Engineer: The target is a SnoaL-like domain-containing protein from Hyphomicrobiales: MSGRLTIEKVLGAVDAYISGVARQDREALIRLFAGTAHITGIDEGTMVSVPRDRWIEAVCAPERAGAGSLDYRITSLDVAETVAVVVVRTFYGSFAYADVLTLLGEQDAVRVTGKTFHQYDATADQTPDLLI

The starting antibody Fv, numbered sequentially along each chain, is: VH: DVQLQESGPSLVKPSQTLSLTCSVTGDLILLRPWSWIRKFPGNRLEYMGFVMVSGGAEYNPSLKSRISITRDTSKNQYYLDLNSVTTEDTATYYCANNPFTYWGQGTLVTVSA VL: DIVLTQSPATLSVTPGNSVSLSCRASQSVSNFLHWYQQKSHESPRLLIKYRSTLLSGIPSRFSGSGSGTDFTLSINSVETEDFGMYFCQQRRSFPQTFGGGTKLEIK

A model of the two together, with the target as the first chain:
Amino acid sequence: MSGRLTIEKVLGAVDAYISGVARQDREALIRLFAGTAHITGIDEGTMVSVPRDRWIEAVCAPERAGAGSLDYRITSLDVAETVAVVVVRTFYGSFAYADVLTLLGEQDAVRVTGKTFHQYDATADQTPDLLI
Amino acid sequence: DVQLQESGPSLVKPSQTLSLTCSVTGDLILLRPWSWIRKFPGNRLEYMGFVMVSGGAEYNPSLKSRISITRDTSKNQYYLDLNSVTTEDTATYYCANNPFTYWGQGTLVTVSA
Amino acid sequence: DIVLTQSPATLSVTPGNSVSLSCRASQSVSNFLHWYQQKSHESPRLLIKYRSTLLSGIPSRFSGSGSGTDFTLSINSVETEDFGMYFCQQRRSFPQTFGGGTKLEIK
């Protein structure tokens, strides 16, 4: 079936997400995230829902160079035909996160249709437990 | 409890390939990146590279095309291959998870004729 | 690559005294600066992440400060188990780089 996701394609999308943020690769993030995607969560006490392009502009801003980390860990992954969900523990700035990514397979491409995140308290031990 | 252990030869001749294995217990290597670091005589540490969850790898540019980091998820192991070694590659080699909270014990590899 | 310069190379101290170890970066690393301890015949141990956050189980006599290009690891009232090598590491830019280390030894 055209657009069928595999674990391999989902893992590739996770790598593209992590690398795109860490390297501030605007074009890679545009290719990965659907144009209608939102990034939603509680950011230091305030709920935000940021459209893809504004989120990309924010993470790719020159003053945020080095904020994205190549440290990450998948804690949950489920694939159902053309859709998937993956939960990834990530680091950005001085905070740790649980990022929930929803994915859709489109022909030969994988798109992130949304990211919902939890931000951990910066004052706590933020070395995430190796949850599996 | 995550544990990492390096294994491989302790002596390698110049121009050969240095090959090391990291065996991981207490975590699945599929789910996160895993790194190789080395410590030279004189206490200089060098980050060598890591393997990502897709199986792709990223390498320190100083090692160029001499380095390969791969994995076997069925054995829960990942590997370092360093080609065309010289005596300057003599070092203690460590495997570690990417936030470097867990390290192997290290293995000294001497490159000598 | 970002170069980290640690000073002094060797620091001799009598247990009970306090010390400060310096790490200077060739360009700003913001707060993406981490500290490791390595004792003889052991693997490195992460002490402090992101300039000043102590890892669980690290004694409160350790602290980190600084920002940008100048960073300090402080040990208040050095204990005998603190002797060994201390390395700083930046993780702002790939490849991550380490300082040359400071050896803390008994005077």

Analyst: All structures and effects here come from computation, not experiment.

Engineer: The first mutant pairs VH S54N with VH Y102H. S54 hydrogen-bonds to D15 on a target helix, while Y102 has no steady contact. Is it predicted to bind more or less avidly?

Analyst: Far less avidly, with no reliable pose. Asparagine may be too large for serine's place against the helix, though Y102H could contribute.

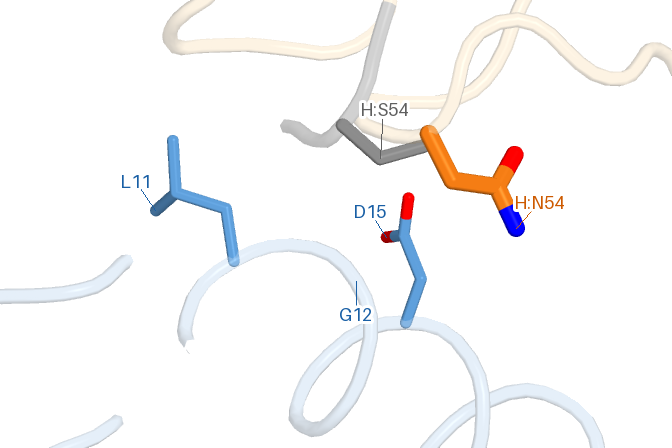
VH S54N beside target L11, G12 and D15, with the old side chain gray, the new one orange and target residues blue. Each close-up shows one of several predicted models, with close polar atoms joined by dashes; the text counts only contacts that most of the models share.

Engineer: Does VH P33T with VH S54D tighten or loosen the modelled complex? P33, in CDR-H1, rests on target Y72, and S54 bonds to target D15.

Analyst: It loosens it greatly, leaving the placement uncertain. Aspartate would face another negative charge at D15, and losing proline may relax the loop's shape.

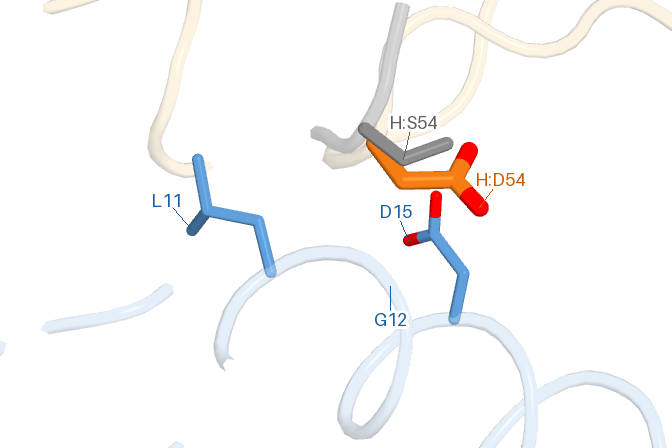
VH S54D, laid onto the parent's pose, with target L11, G12 and D15.

Engineer: How do VH P33Y and VL F32Y affect the predicted favourability of binding? P33 meets target Y72, and F32 lies over target loop residues G66, A67 and G93.

Analyst: It falls sharply, and no dependable pose emerges. Either tyrosine could crowd a close fit, one with its ring and the other with its added hydroxyl.

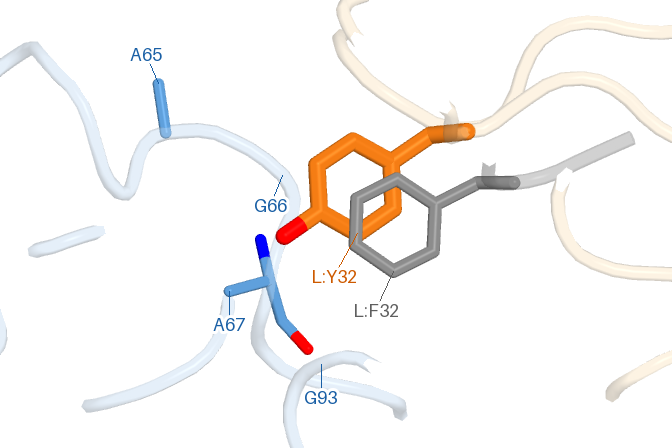
VL F32Y with target A65, G66, A67 and G93.

Engineer: Take VH L31G with VH S54D. L31 packs against target I74 and shares a backbone hydrogen bond with it, while S54 holds target D15. Is predicted binding stronger or weaker?

Analyst: Much weaker, without a trustworthy pose. Glycine gives up the hydrophobic side chain, and this is another setback involving position 54, although that position never changes alone.

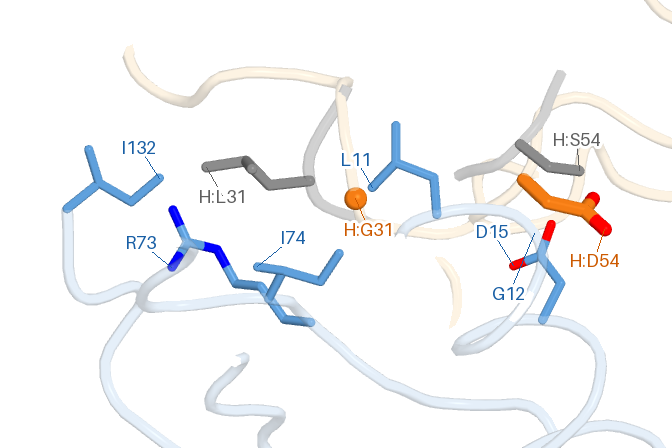
VH S54D and L31G, laid onto the parent's pose, with target D15, R73 and I74.

Engineer: What about VH L30I, VL N31W and VL S56V? L30 packs on target L11, N31 grazes target S94, and S56 has no lasting contact. Does the modelled complex tighten?

Analyst: It loosens greatly, and the binder has no clear placement. Bulky tryptophan may not fit beside the target loop, but the three effects cannot be separated.

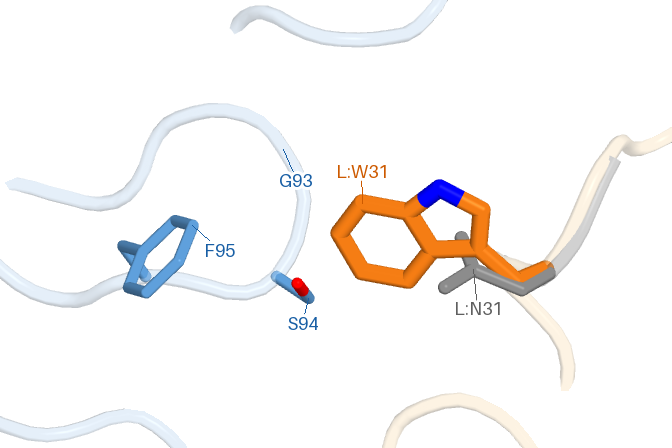
VL N31W, laid onto the parent's pose, with target G93, S94 and F95.

Engineer: Next come VH N98K and VL T53I. N98, in CDR-H3, hydrogen-bonds to target D71, while T53 has no regular partner. What happens to predicted favourability?

Analyst: It goes up, and this mutant becomes the parent. K98 forms a salt bridge with D71 and packs against target L70, while I53 brushes target A122 and T127. Lysine plausibly suits this spot by offering both a positive tip and a hydrocarbon stem, though I53 may share the credit.

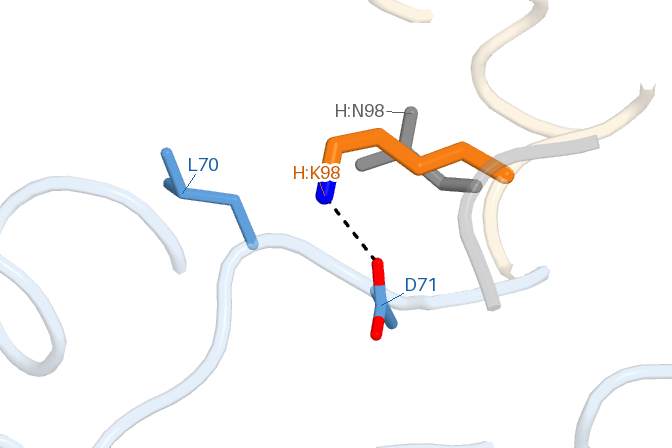
VH N98K with target L70 and D71.

Engineer: Would VL L55M with VL R92F be expected to bind more avidly? L55 skims target D129. R92, in CDR-L3, bonds to the backbone of target A65 and packs on G66.

Analyst: More avidly, so both carry forward. M55 has no steady contact, and F92 packs on target G93, where a flat ring may suit the exposed backbone. The pose also shifts. VH L31 and S54 meet target L11, and VH E58 bonds to target S19. VH L30 loses its packing on L11, while the VH D27 salt bridge to target R73 and the L31 backbone bond disappear.

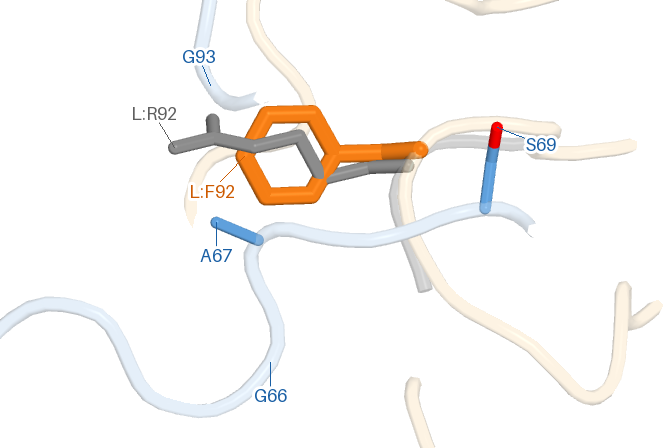
VL R92F, with the old binder laid onto the new pose, beside target G66, A67, S69 and G93.

Engineer: Do VL S30F and VL F92M tighten or loosen the modelled complex? S30 sits against target S94, and F92 against target G93.

Analyst: Neither, to any clear degree, so the parent stays. F30 spreads over target G93, S94 and T123, and VL F94 gains target S69, but M92 only brushes the loops. Gains and losses in packing may cancel.

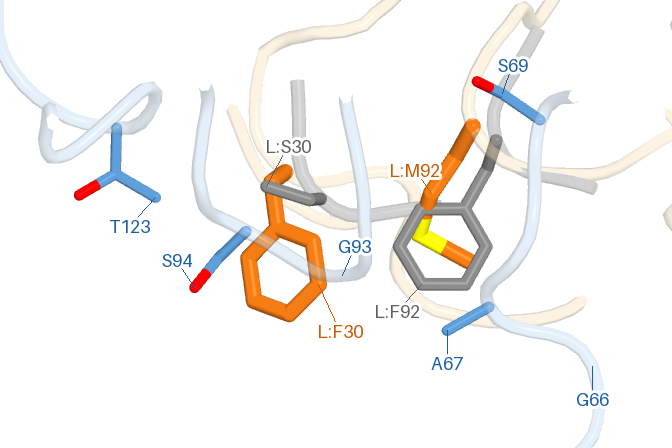
VL F92M and S30F with target G66, A67, S69, G93, S94 and T123.

Engineer: Consider VH M52L, VH K98F and VL R91K. M52 packs among target D15, I18 and Y72, while K98 and R91 both form salt bridges with target D71. How does predicted favourability respond?

Analyst: It drops steeply, and the pose moves. F98 packs on target L70 and D71, but K91 has no steady contact, so both salt bridges vanish. L52 also loses I18, perhaps because branched leucine lacks methionine's reach.

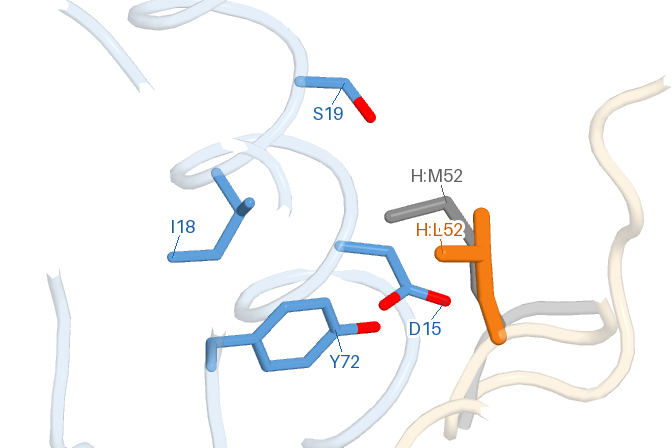
VH M52L with target D15, I18, S19 and Y72.

Engineer: Now VH R32F, P33E and K98Q. R32 sits near the like-charged target R73, P33 lightly touches target Y72, and K98 pairs with target D71. Is predicted binding stronger or weaker?

Analyst: Far weaker, with no credible pose. Any relief of repulsion at R73 is apparently outweighed, perhaps by losing the proline and the lysine's charge.

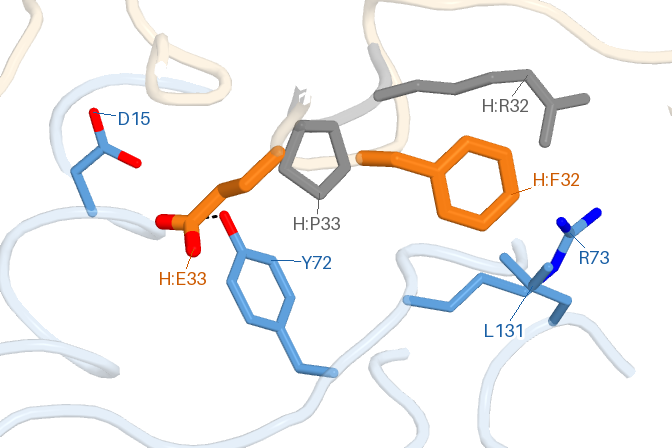
VH P33E and R32F with target D15, Y72 and R73.

Engineer: What do VH P33D and VH F50V do to the modelled complex? P33 grazes target Y72, and F50, in CDR-H2, packs on target L70.

Analyst: They loosen it greatly, leaving the pose unresolved. Valine probably covers L70 poorly. Every replacement of P33 so far accompanies a large loss, suggesting a role in loop shape, but always alongside other mutations.

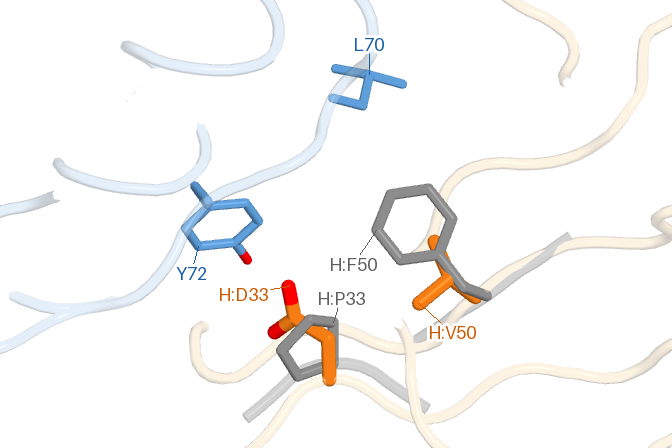
VH P33D and F50V, laid onto the parent's pose, with target L70 and Y72.

Engineer: How do VH F50Y, VH G55N and VL Y50H affect predicted favourability? F50 covers target L70, G55 skims target D15, and VL Y50 packs on target F91 and L131.

Analyst: It goes far down. VH Y50 only brushes target R23 and L70, N55 finds no stable partner, and VL H50 keeps F91 but loses L131. The pose shifts, and VH M52 leaves target Y72. More polar rings probably suit these hydrophobic contacts less well.

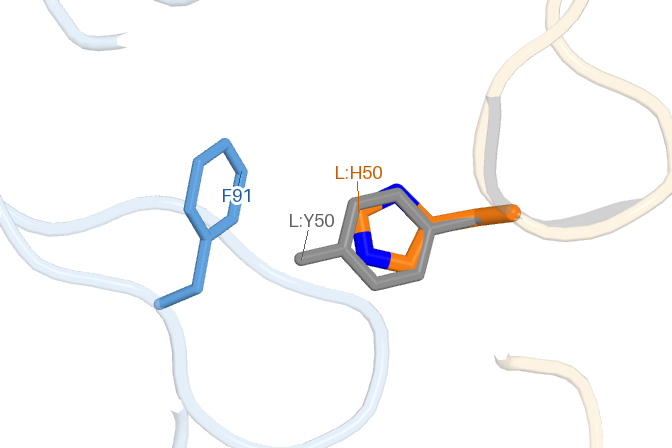
VL Y50H, with the old binder laid onto the new pose, beside target F91.

Engineer: Suppose VH K98F and VL R91K, replacing both partners of target D71, come without M52L. Is that predicted to bind more or less avidly than the parent?

Analyst: Less avidly. In a shifted pose, F98 packs on target L70 and D71, while K91 merely grazes target G66. Packing seems not to replace the salt bridges, and lysine keeps arginine's charge without keeping its pairing. The loss is smaller than with M52L included, which favors methionine there.

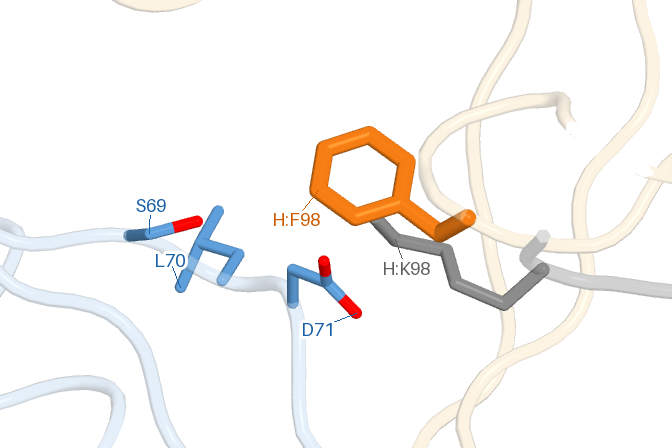
VH K98F with target S69, L70 and D71.

Engineer: Does VH L31T with VL S93N tighten the modelled complex? L31 now packs on target L11, and S93 bonds to the backbone of target G66.

Analyst: It is about unchanged, so the parent stays. As the pose shifts, T31 packs on target I74 and restores the backbone bond, and VH D27 regains target R73. However, N93 loses its contact, VH M52 leaves target Y72, and VH E58 leaves target S19 and L70. The trade looks roughly even.

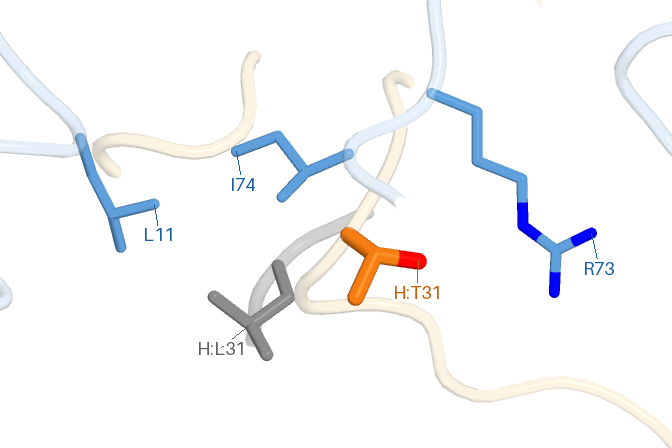
VH L31T with target L11, R73 and I74.

Engineer: Take VH K98R, VL N31R and VL F94I. K98 pairs with target D71, N31 bonds to the backbone of target A122 and packs on T123, and F94 rests on target L70. Where does predicted favourability go?

Analyst: Down. R98 keeps the salt bridge, packs on L70 and bonds to its backbone. In the shifted pose, R31 moves to target S94 and I94 to target R23. The lost VL contacts may be the cost, so arginine at 98 cannot be judged alone.

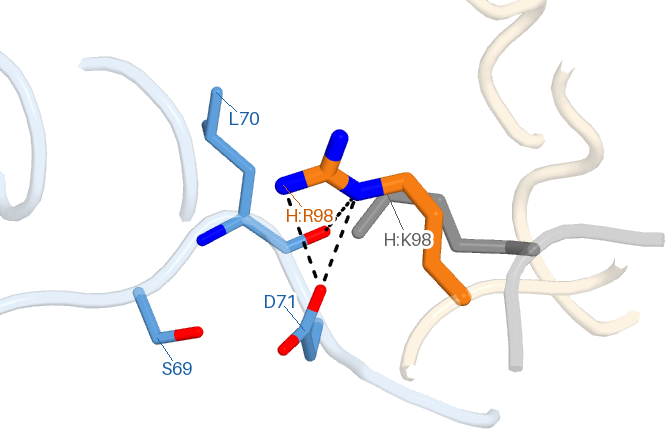
VH K98R with target S69, L70 and D71.

Engineer: And VH L30I, VH R32Q and VL Q96E? L30 grazes target L11, R32 lies near positive target R73, and Q96 bonds to the backbone of target S69. Is predicted binding more or less avid?

Analyst: More avid, and all three are kept. Neutral Q32 packs on R73, while I30 brushes target L11 and I74. The pose shifts, restoring the VH D27 salt bridge to R73 and the VH L31 backbone bond to I74, although VH E58 loses target S19 and L70. Relieving repulsion at R73 is a plausible reason. E96 sits near the like-charged target D71, so its contacts do not explain the gain.

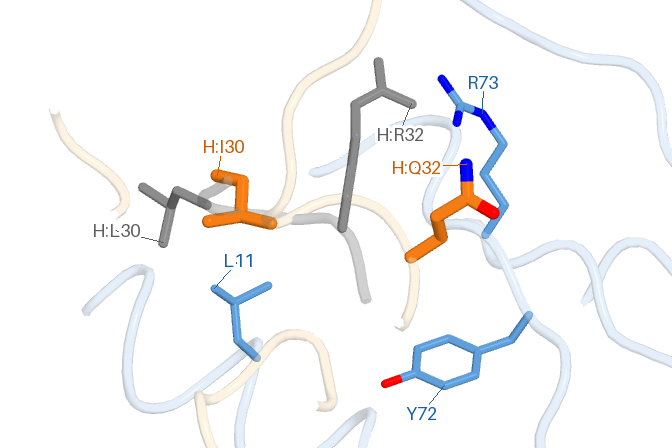
VH R32Q and L30I with target L11, Y72 and R73.

Engineer: Which design is best overall?

Analyst: That last mutant, predicted to bind far better than the start, with a confidently modelled interface. It carries VH L30I, R32Q and N98K, plus VL T53I, L55M, R92F and Q96E: VH: DVQLQESGPSLVKPSQTLSLTCSVTGDLIILQPWSWIRKFPGNRLEYMGFVMVSGGAEYNPSLKSRISITRDTSKNQYYLDLNSVTTEDTATYYCANKPFTYWGQGTLVTVSA VL: DIVLTQSPATLSVTPGNSVSLSCRASQSVSNFLHWYQQKSHESPRLLIKYRSILMSGIPSRFSGSGSGTDFTLSINSVETEDFGMYFCQQRFSFPETFGGGTKLEIK

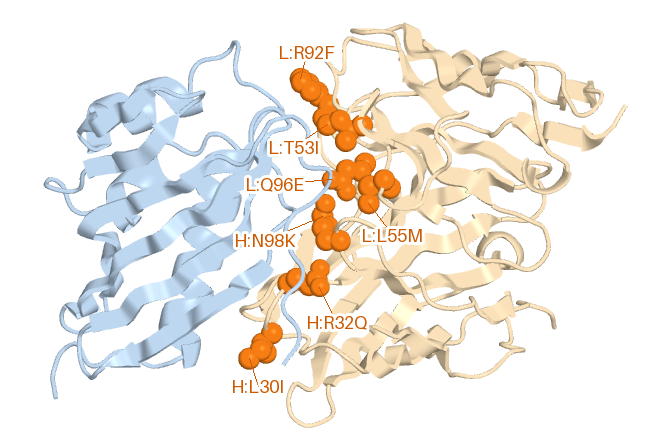
The whole final complex, with the target pale blue, the binder pale orange and side chains that differ from the start as orange spheres.

Engineer: What does this target want from a binder?

Analyst: The predictions favor meeting its stretch from L70 to I74 with matched charges and close packing. Target D71 takes positive partners, lysine at VH 98 and arginine at VL 91. Target R73 suits acidic VH D27 and a neutral residue at VH 32. Phenylalanine at VH 50 covers L70, proline at VH 33 rests on Y72, and VH L31 and V53 add packing and hydrogen bonds along the strand.

Against the target's helix, they favor flexible methionine at VH 52, small serine at VH 54 for D15, and acidic VH E58 for R23. Phenylalanines at VL 32 and 92 suit the small residues of the target's loops.

They argue against removing the salt bridges to D71, putting a larger or acidic residue at VH 54, replacing VH P33, or making the contacting rings more polar. Most of these preferences are inferred from mutations made in combination.